The target is trafficking protein particle complex subunit 2-like protein from Mucoromycota fungi, or possibly one domain of it. Its site combines a helix face with neighboring strands and loops.

Target sequence: MANINISCIAIIGKQNNPLYIKNFSPSHPDLKYHYIAHTSCDVMEERASMKAQDMYLGVLFSMEDLSVYGYMTNTKIKFITVLTVPDVIIKDLDMKNIFRRIHSAYVNHASNPFYEIDSQKMIKSKKFEQEIDAIGRGRAHEGGNRNSQIAPAP

Starting minibinder, 65 residues: SMERLPRQLVAFLRHVSRDPEQREMWLDFVLHSIARRQGLDSEAEAAVIARMKRAVLAQLAKENQ

The binder's first helix lies against target helix residues L31, H34, Y35 and H38. Its second helix also reaches target D30, the strand around I21, and the loops bearing P18 and M122. All structures and outcomes here are computed rather than measured, so real binding may differ. Each round mutates the template, meaning the best design so far.

## Round 1

Problem: What happens with F12I+W26T, one mutation in each interface helix?

Solution: The variant is a far poorer predicted binder. In the template, F12 rests against target L31, H34 and Y35, and W26 against target P18 and H38. With both rings replaced by smaller, branched side chains, the binder cannot be placed reliably. Lost aromatic surface is a likely cause, though neither mutation is tested alone.

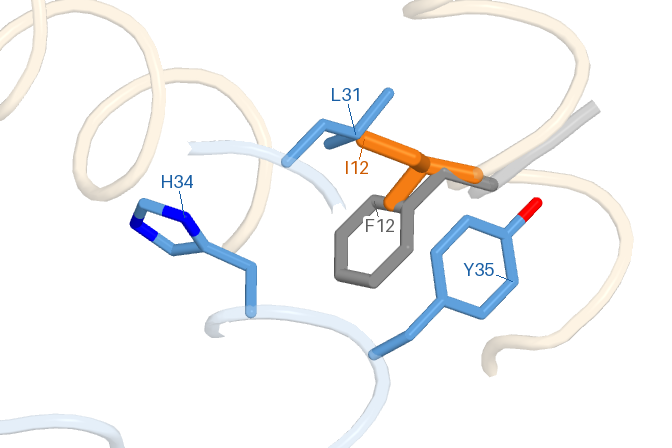
F12I laid onto the template's pose near target L31, H34 and Y35, with the old side chain gray, the new one orange and target residues blue. The close-ups each come from a single predicted structure, whose polar contacts are dashed; a bond that most other predictions lack is treated as absent in the text.

## Round 2

Problem: How does I34S+R37N, in the second helix, fare?

Solution: It performs about the same in silico, and the template stays. R37 forms a salt bridge with target D30 and a hydrogen bond to the target N23 backbone, whereas N37 only hydrogen bonds to D30. S34 loses a marginal contact with that same aspartate. A neutral polar group may therefore suffice at position 37.

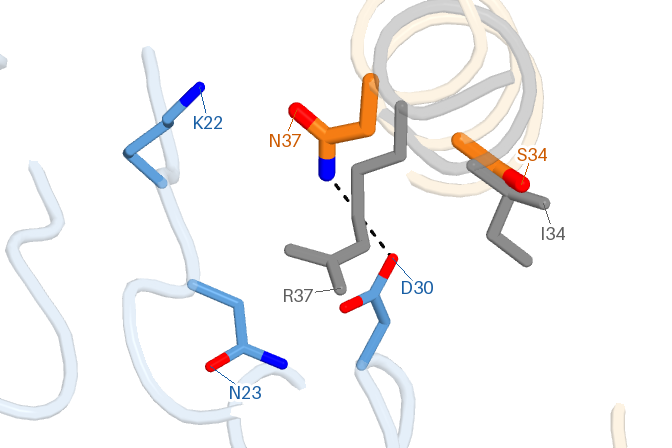
I34S+R37N beside target K22, N23 and D30.

## Round 3

Problem: What does Q22F+H32Y do in the second helix?

Solution: The modelled interface improves, and this becomes the template. Q22 has no stable partner, but F22 lies against target loop residues N16 and N17. Y32 keeps the histidine's contact with target M122 and adds K124. Both rings plausibly help by covering more loop surface.

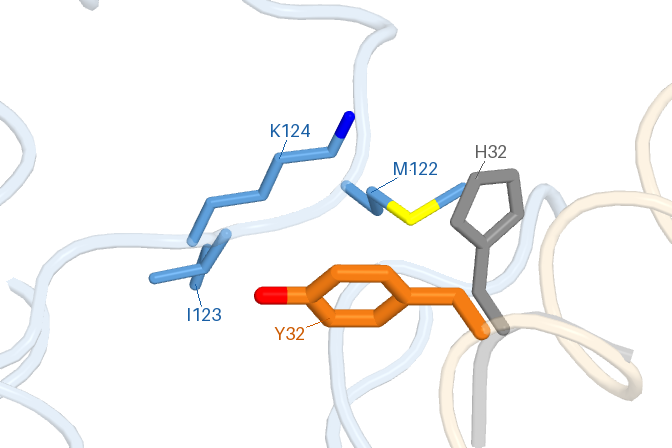
H32Y beside target M122, I123 and K124.

## Round 4

Problem: How does F12L+Y32R compare with the template?

Solution: It underperforms in silico. L12 keeps the backbone hydrogen bond to target Y35 but no longer reaches target L31. R32 gives up the tyrosine's contacts and brings a positive charge near target K124. Reduced nonpolar contact and charge repulsion could both contribute.

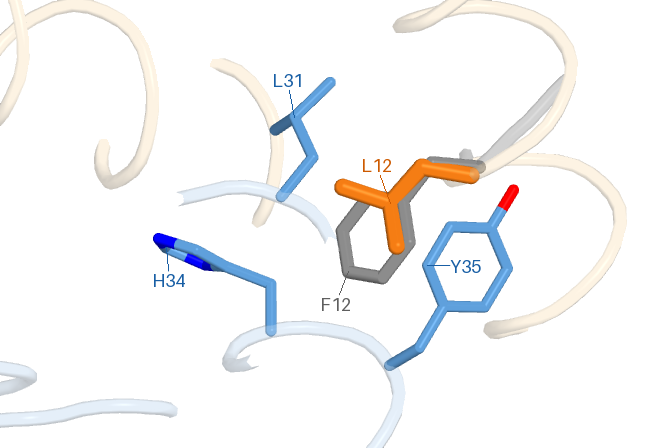
F12L beside target L31, H34 and Y35.

## Round 5

Problem: What follows from V30D+Y32W in the second helix?

Solution: The modelled interface deteriorates sharply. The template's V30 touches target H34, and Y32 meets target M122 and K124, but the variant has no dependable placement. Burying a carboxylate where valine sat may be costly, or tryptophan may fit the loop poorly; no contacts are available to decide.

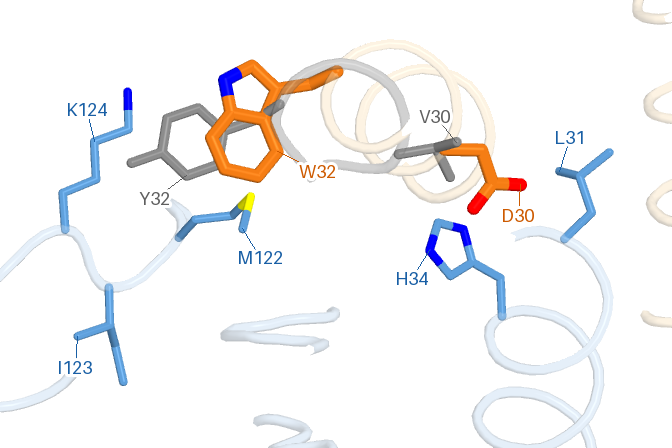
V30D+Y32W with target L31, H34, M122 and K124.

## Round 6

Problem: What is the effect of the adjacent mutations F29W+V30N?

Solution: Predicted binding is much poorer. F29 spans target P18 through I21, plus H34 and M122. W29 keeps most of these but loses target L19, and both new side chains hydrogen bond to target H34 in place of nonpolar contact. Binder S33 loses its own bond to that histidine, while W26 gains contact with target I21 and H34. Crowding at 29 or polarity at 30 may outweigh the gains.

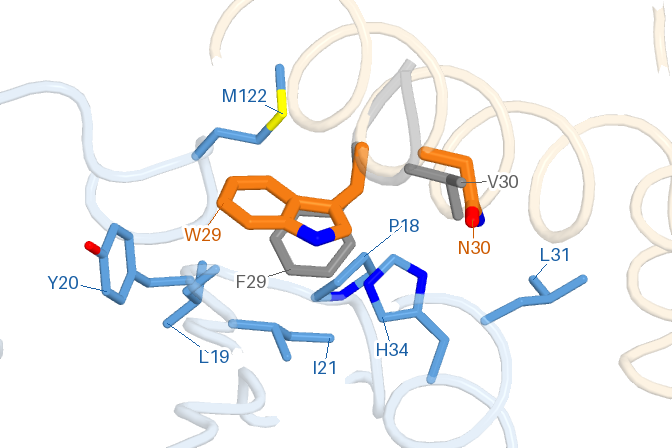
F29W+V30N among target P18, L19, Y20, I21, H34 and M122.

## Round 7

Problem: How does the design respond to F29S+R37S?

Solution: It outperforms the template in silico and replaces it. S29 gives up most of the phenylalanine's contacts, keeping target P18 and hydrogen bonding to target H34. S37 trades the salt bridge with target D30 for a hydrogen bond. Binder W26 now reaches target I21, H34 and A37, while M25 leaves target N17 and P18. A small residue at 29 may let the tryptophan settle closer, although some of these gains also appear in round 6, and neither serine is tested alone.

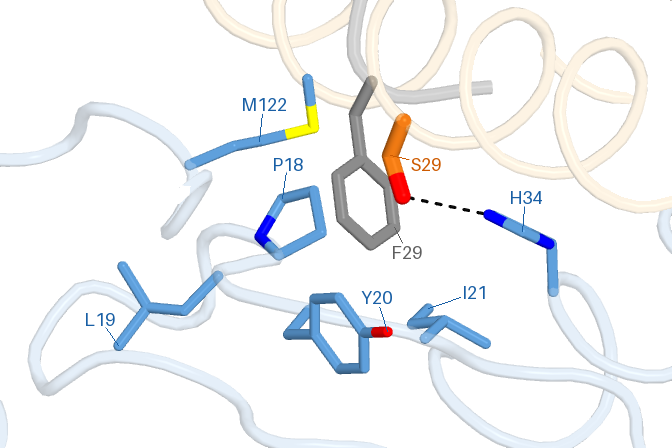
F29S among target P18, L19, Y20, I21, H34 and M122.

## Round 8

Problem: What comes of F22Y+D28R in the second helix?

Solution: The result is a poorer predicted binder. Y22 hydrogen bonds to the target N16 backbone but loses the phenylalanine's contact with target N17. R28 leans on target M122, which the aspartate only grazes. With gains as well as a loss, the contacts do not clearly explain the decline.

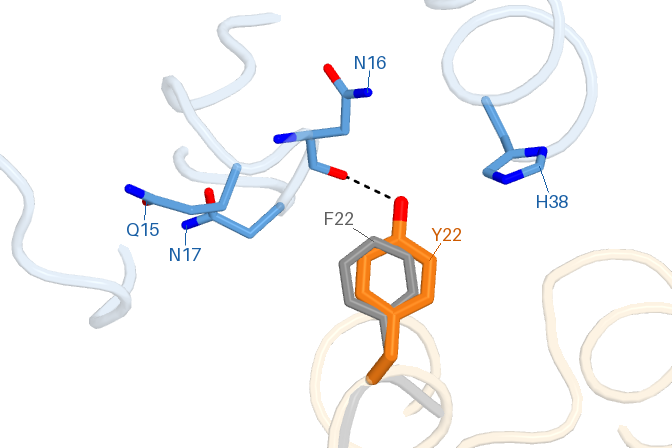
F22Y beside target Q15, N16, N17 and H38.

## Round 9

Problem: Where does L9R+S33Q leave the design?

Solution: It underperforms by a wide margin in silico. Position 9, in the first helix, only skims target L31 with either side chain. S33 hydrogen bonds to the target I21 backbone and touches target D30, while the longer Q33 does neither and lies against target H34. Binder I34 and R36 also lose contacts, suggesting that glutamine disturbs a close fit beside the strand.

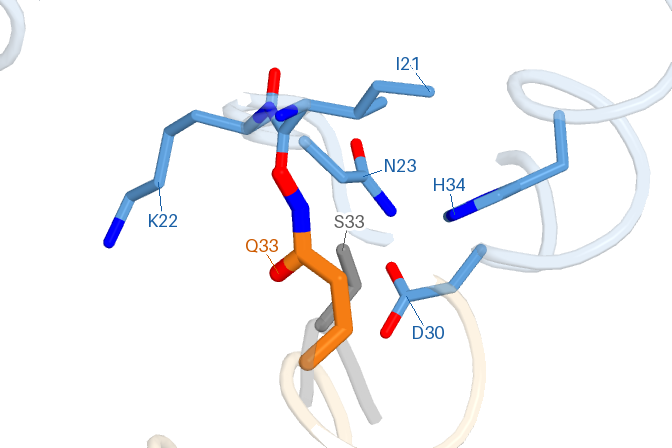
S33Q among target I21, K22, N23, D30 and H34.

## Round 10

Problem: What does F12L+S37P change?

Solution: The modelled interface deteriorates. L12 holds target L31 and Y35 but this time misses H34. P37 loses the serine's hydrogen bond to target D30, and proline, lacking a backbone amide hydrogen, may also distort the second helix.

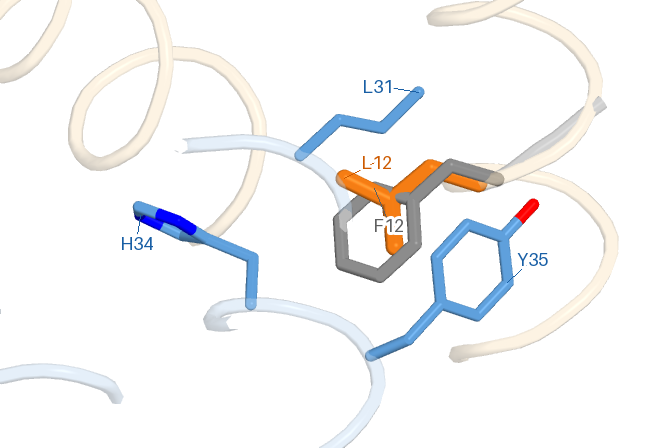
F12L against target L31, H34 and Y35.

## Round 11

Problem: How does I34F+S37A perform?

Solution: Predicted binding is poorer. I34 sits against target D30, but F34 hardly reaches it. A37 lacks the hydroxyl that bonds to the same aspartate and finds no lasting partner. Both mutations loosen contact with this acidic residue, which probably accounts for the result.

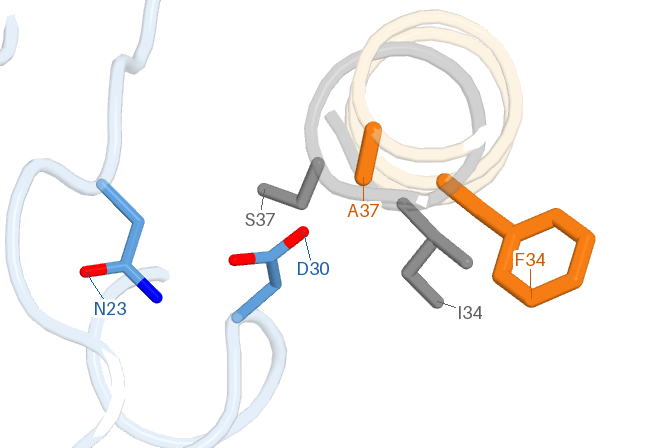
I34F+S37A beside target N23 and D30.

## Round 12

Problem: What happens when the first helix carries F12Y+V16H?

Solution: The variant falls far behind the template in silico. Y12 keeps the ring's neighbors but hydrogen bonds to the target H34 backbone, and the bond to target Y35 disappears. H16 touches target Y35 and H38 without the valine's backbone hydrogen bond to H38. The larger, more polar pair may shift how the two helices meet.

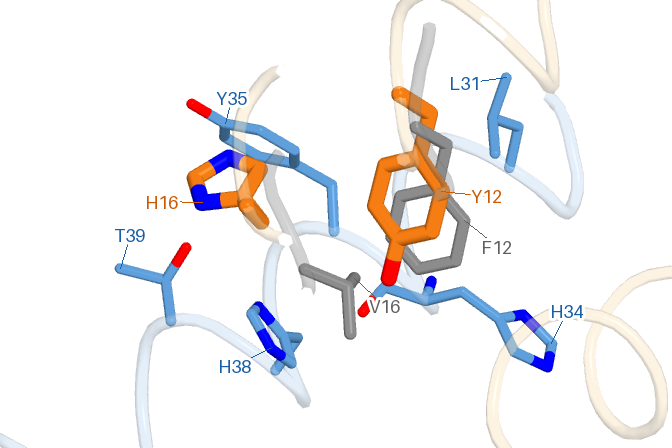
F12Y+V16H along target L31, H34, Y35, H38 and T39.

## Round 13

Problem: What is the outcome of F12Y+F22S?

Solution: This is a poorer predicted binder. Y12 again lacks the backbone hydrogen bond to target Y35, and S22 loses the phenylalanine's hold on target N16 and N17. Binder W26 also slips from target I21 and H34, and R36 loses its bond to the target I21 backbone, so the disturbance seems to spread.

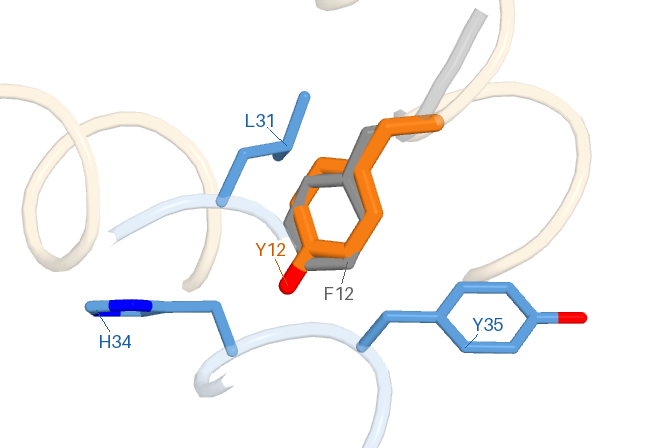
F12Y beside target L31, H34 and Y35.

## Round 14

Problem: How do the neighboring mutations R36Y+S37L fare?

Solution: The pair underperforms in silico. Y36 stays against target K22 and removes the arginine's like charge there, but forfeits the hydrogen bond to the target I21 backbone. L37 only brushes target D30 and cannot bond to it as serine does. The lost polar contacts appear to outweigh any relief from repulsion.

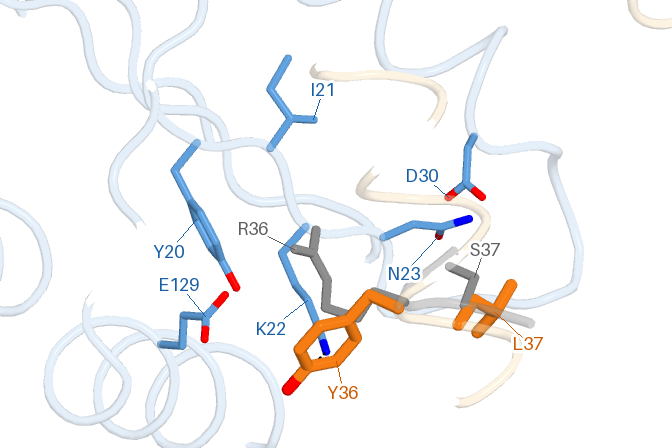
R36Y+S37L near target I21, K22, N23 and D30.

## Round 15

Problem: What does V16I+R36Q bring?

Solution: Predicted binding is essentially unchanged, so the template stays. I16 still touches target H38, though without the backbone hydrogen bond. Q36 loses the bond to target I21 and only grazes target Y20, K22 and E129. New contacts elsewhere, including binder L9 with target L31 and binder M25 with target N17, may compensate. Neither lost bond looks indispensable.

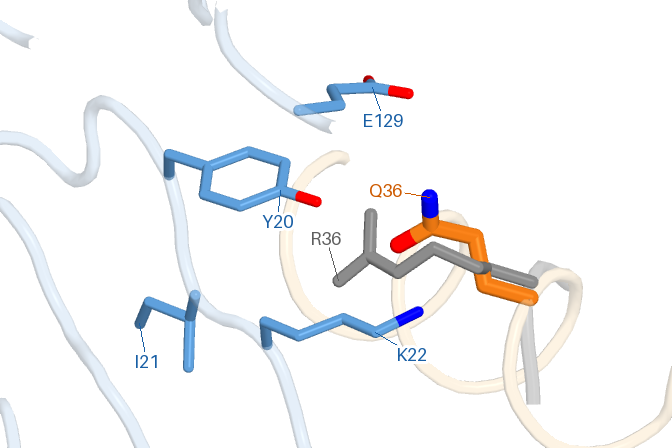
R36Q near target Y20, I21, K22 and E129.

## Round 16

Problem: How does F22N+D28Y compare?

Solution: It comes out about level in silico and is not carried forward. N22 keeps contact with target N17 and hydrogen bonds to the backbone of target Q15 and N16. Y28 lies more fully on target M122 than the aspartate does and bonds to target K124. Meanwhile binder Y32 and S33 lose their bonds to target E129 and I21, respectively, so gains and losses may cancel.

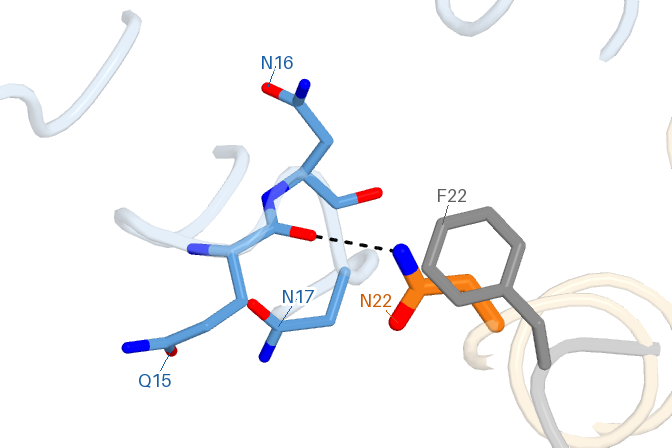
F22N beside target Q15, N16 and N17.

## What the predictions favor

The best design overall is the round 7 template, a better predicted binder than the start, carrying Q22F+F29S+H32Y+R37S.

Final sequence: SMERLPRQLVAFLRHVSRDPEFREMWLDSVLYSIARSQGLDSEAEAAVIARMKRAVLAQLAKENQ

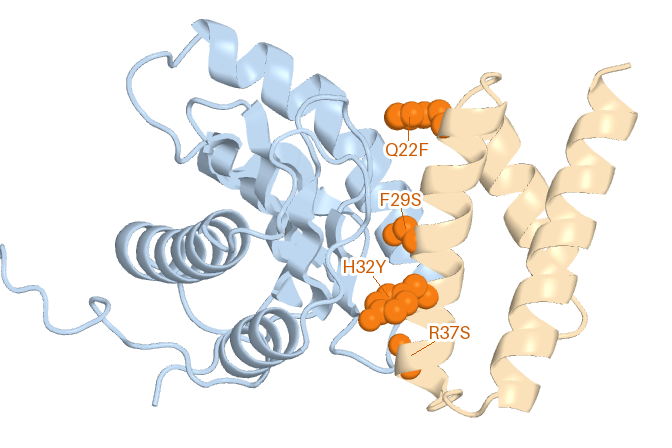
The final complex, with the target pale blue, the binder pale orange and side chains that differ from the start as orange spheres.

Because mutations come in pairs, preferences at single positions are inferences. The predictions favor an aromatic center, with binder F12 against target L31, H34 and Y35, and binder W26 among target I12, P18, I21, H34, A37 and H38. Nonpolar side chains at binder positions 16 and 30 flank it. At the edges, binder F22 covers target N16 and N17, and binder Y32 covers target M122 and K124, although asparagine at 22 is tolerated alongside D28Y.

Along the second helix, the predictions favor small polar side chains: S29 bonding to target H34, S33 to the target I21 backbone, and S37 to target D30. They disfavor designs that replace F12 or W26, put aspartate or asparagine at 30, enlarge 29 or 33, place arginine at 32 beside target K124, or leave position 37 unable to hydrogen bond to target D30.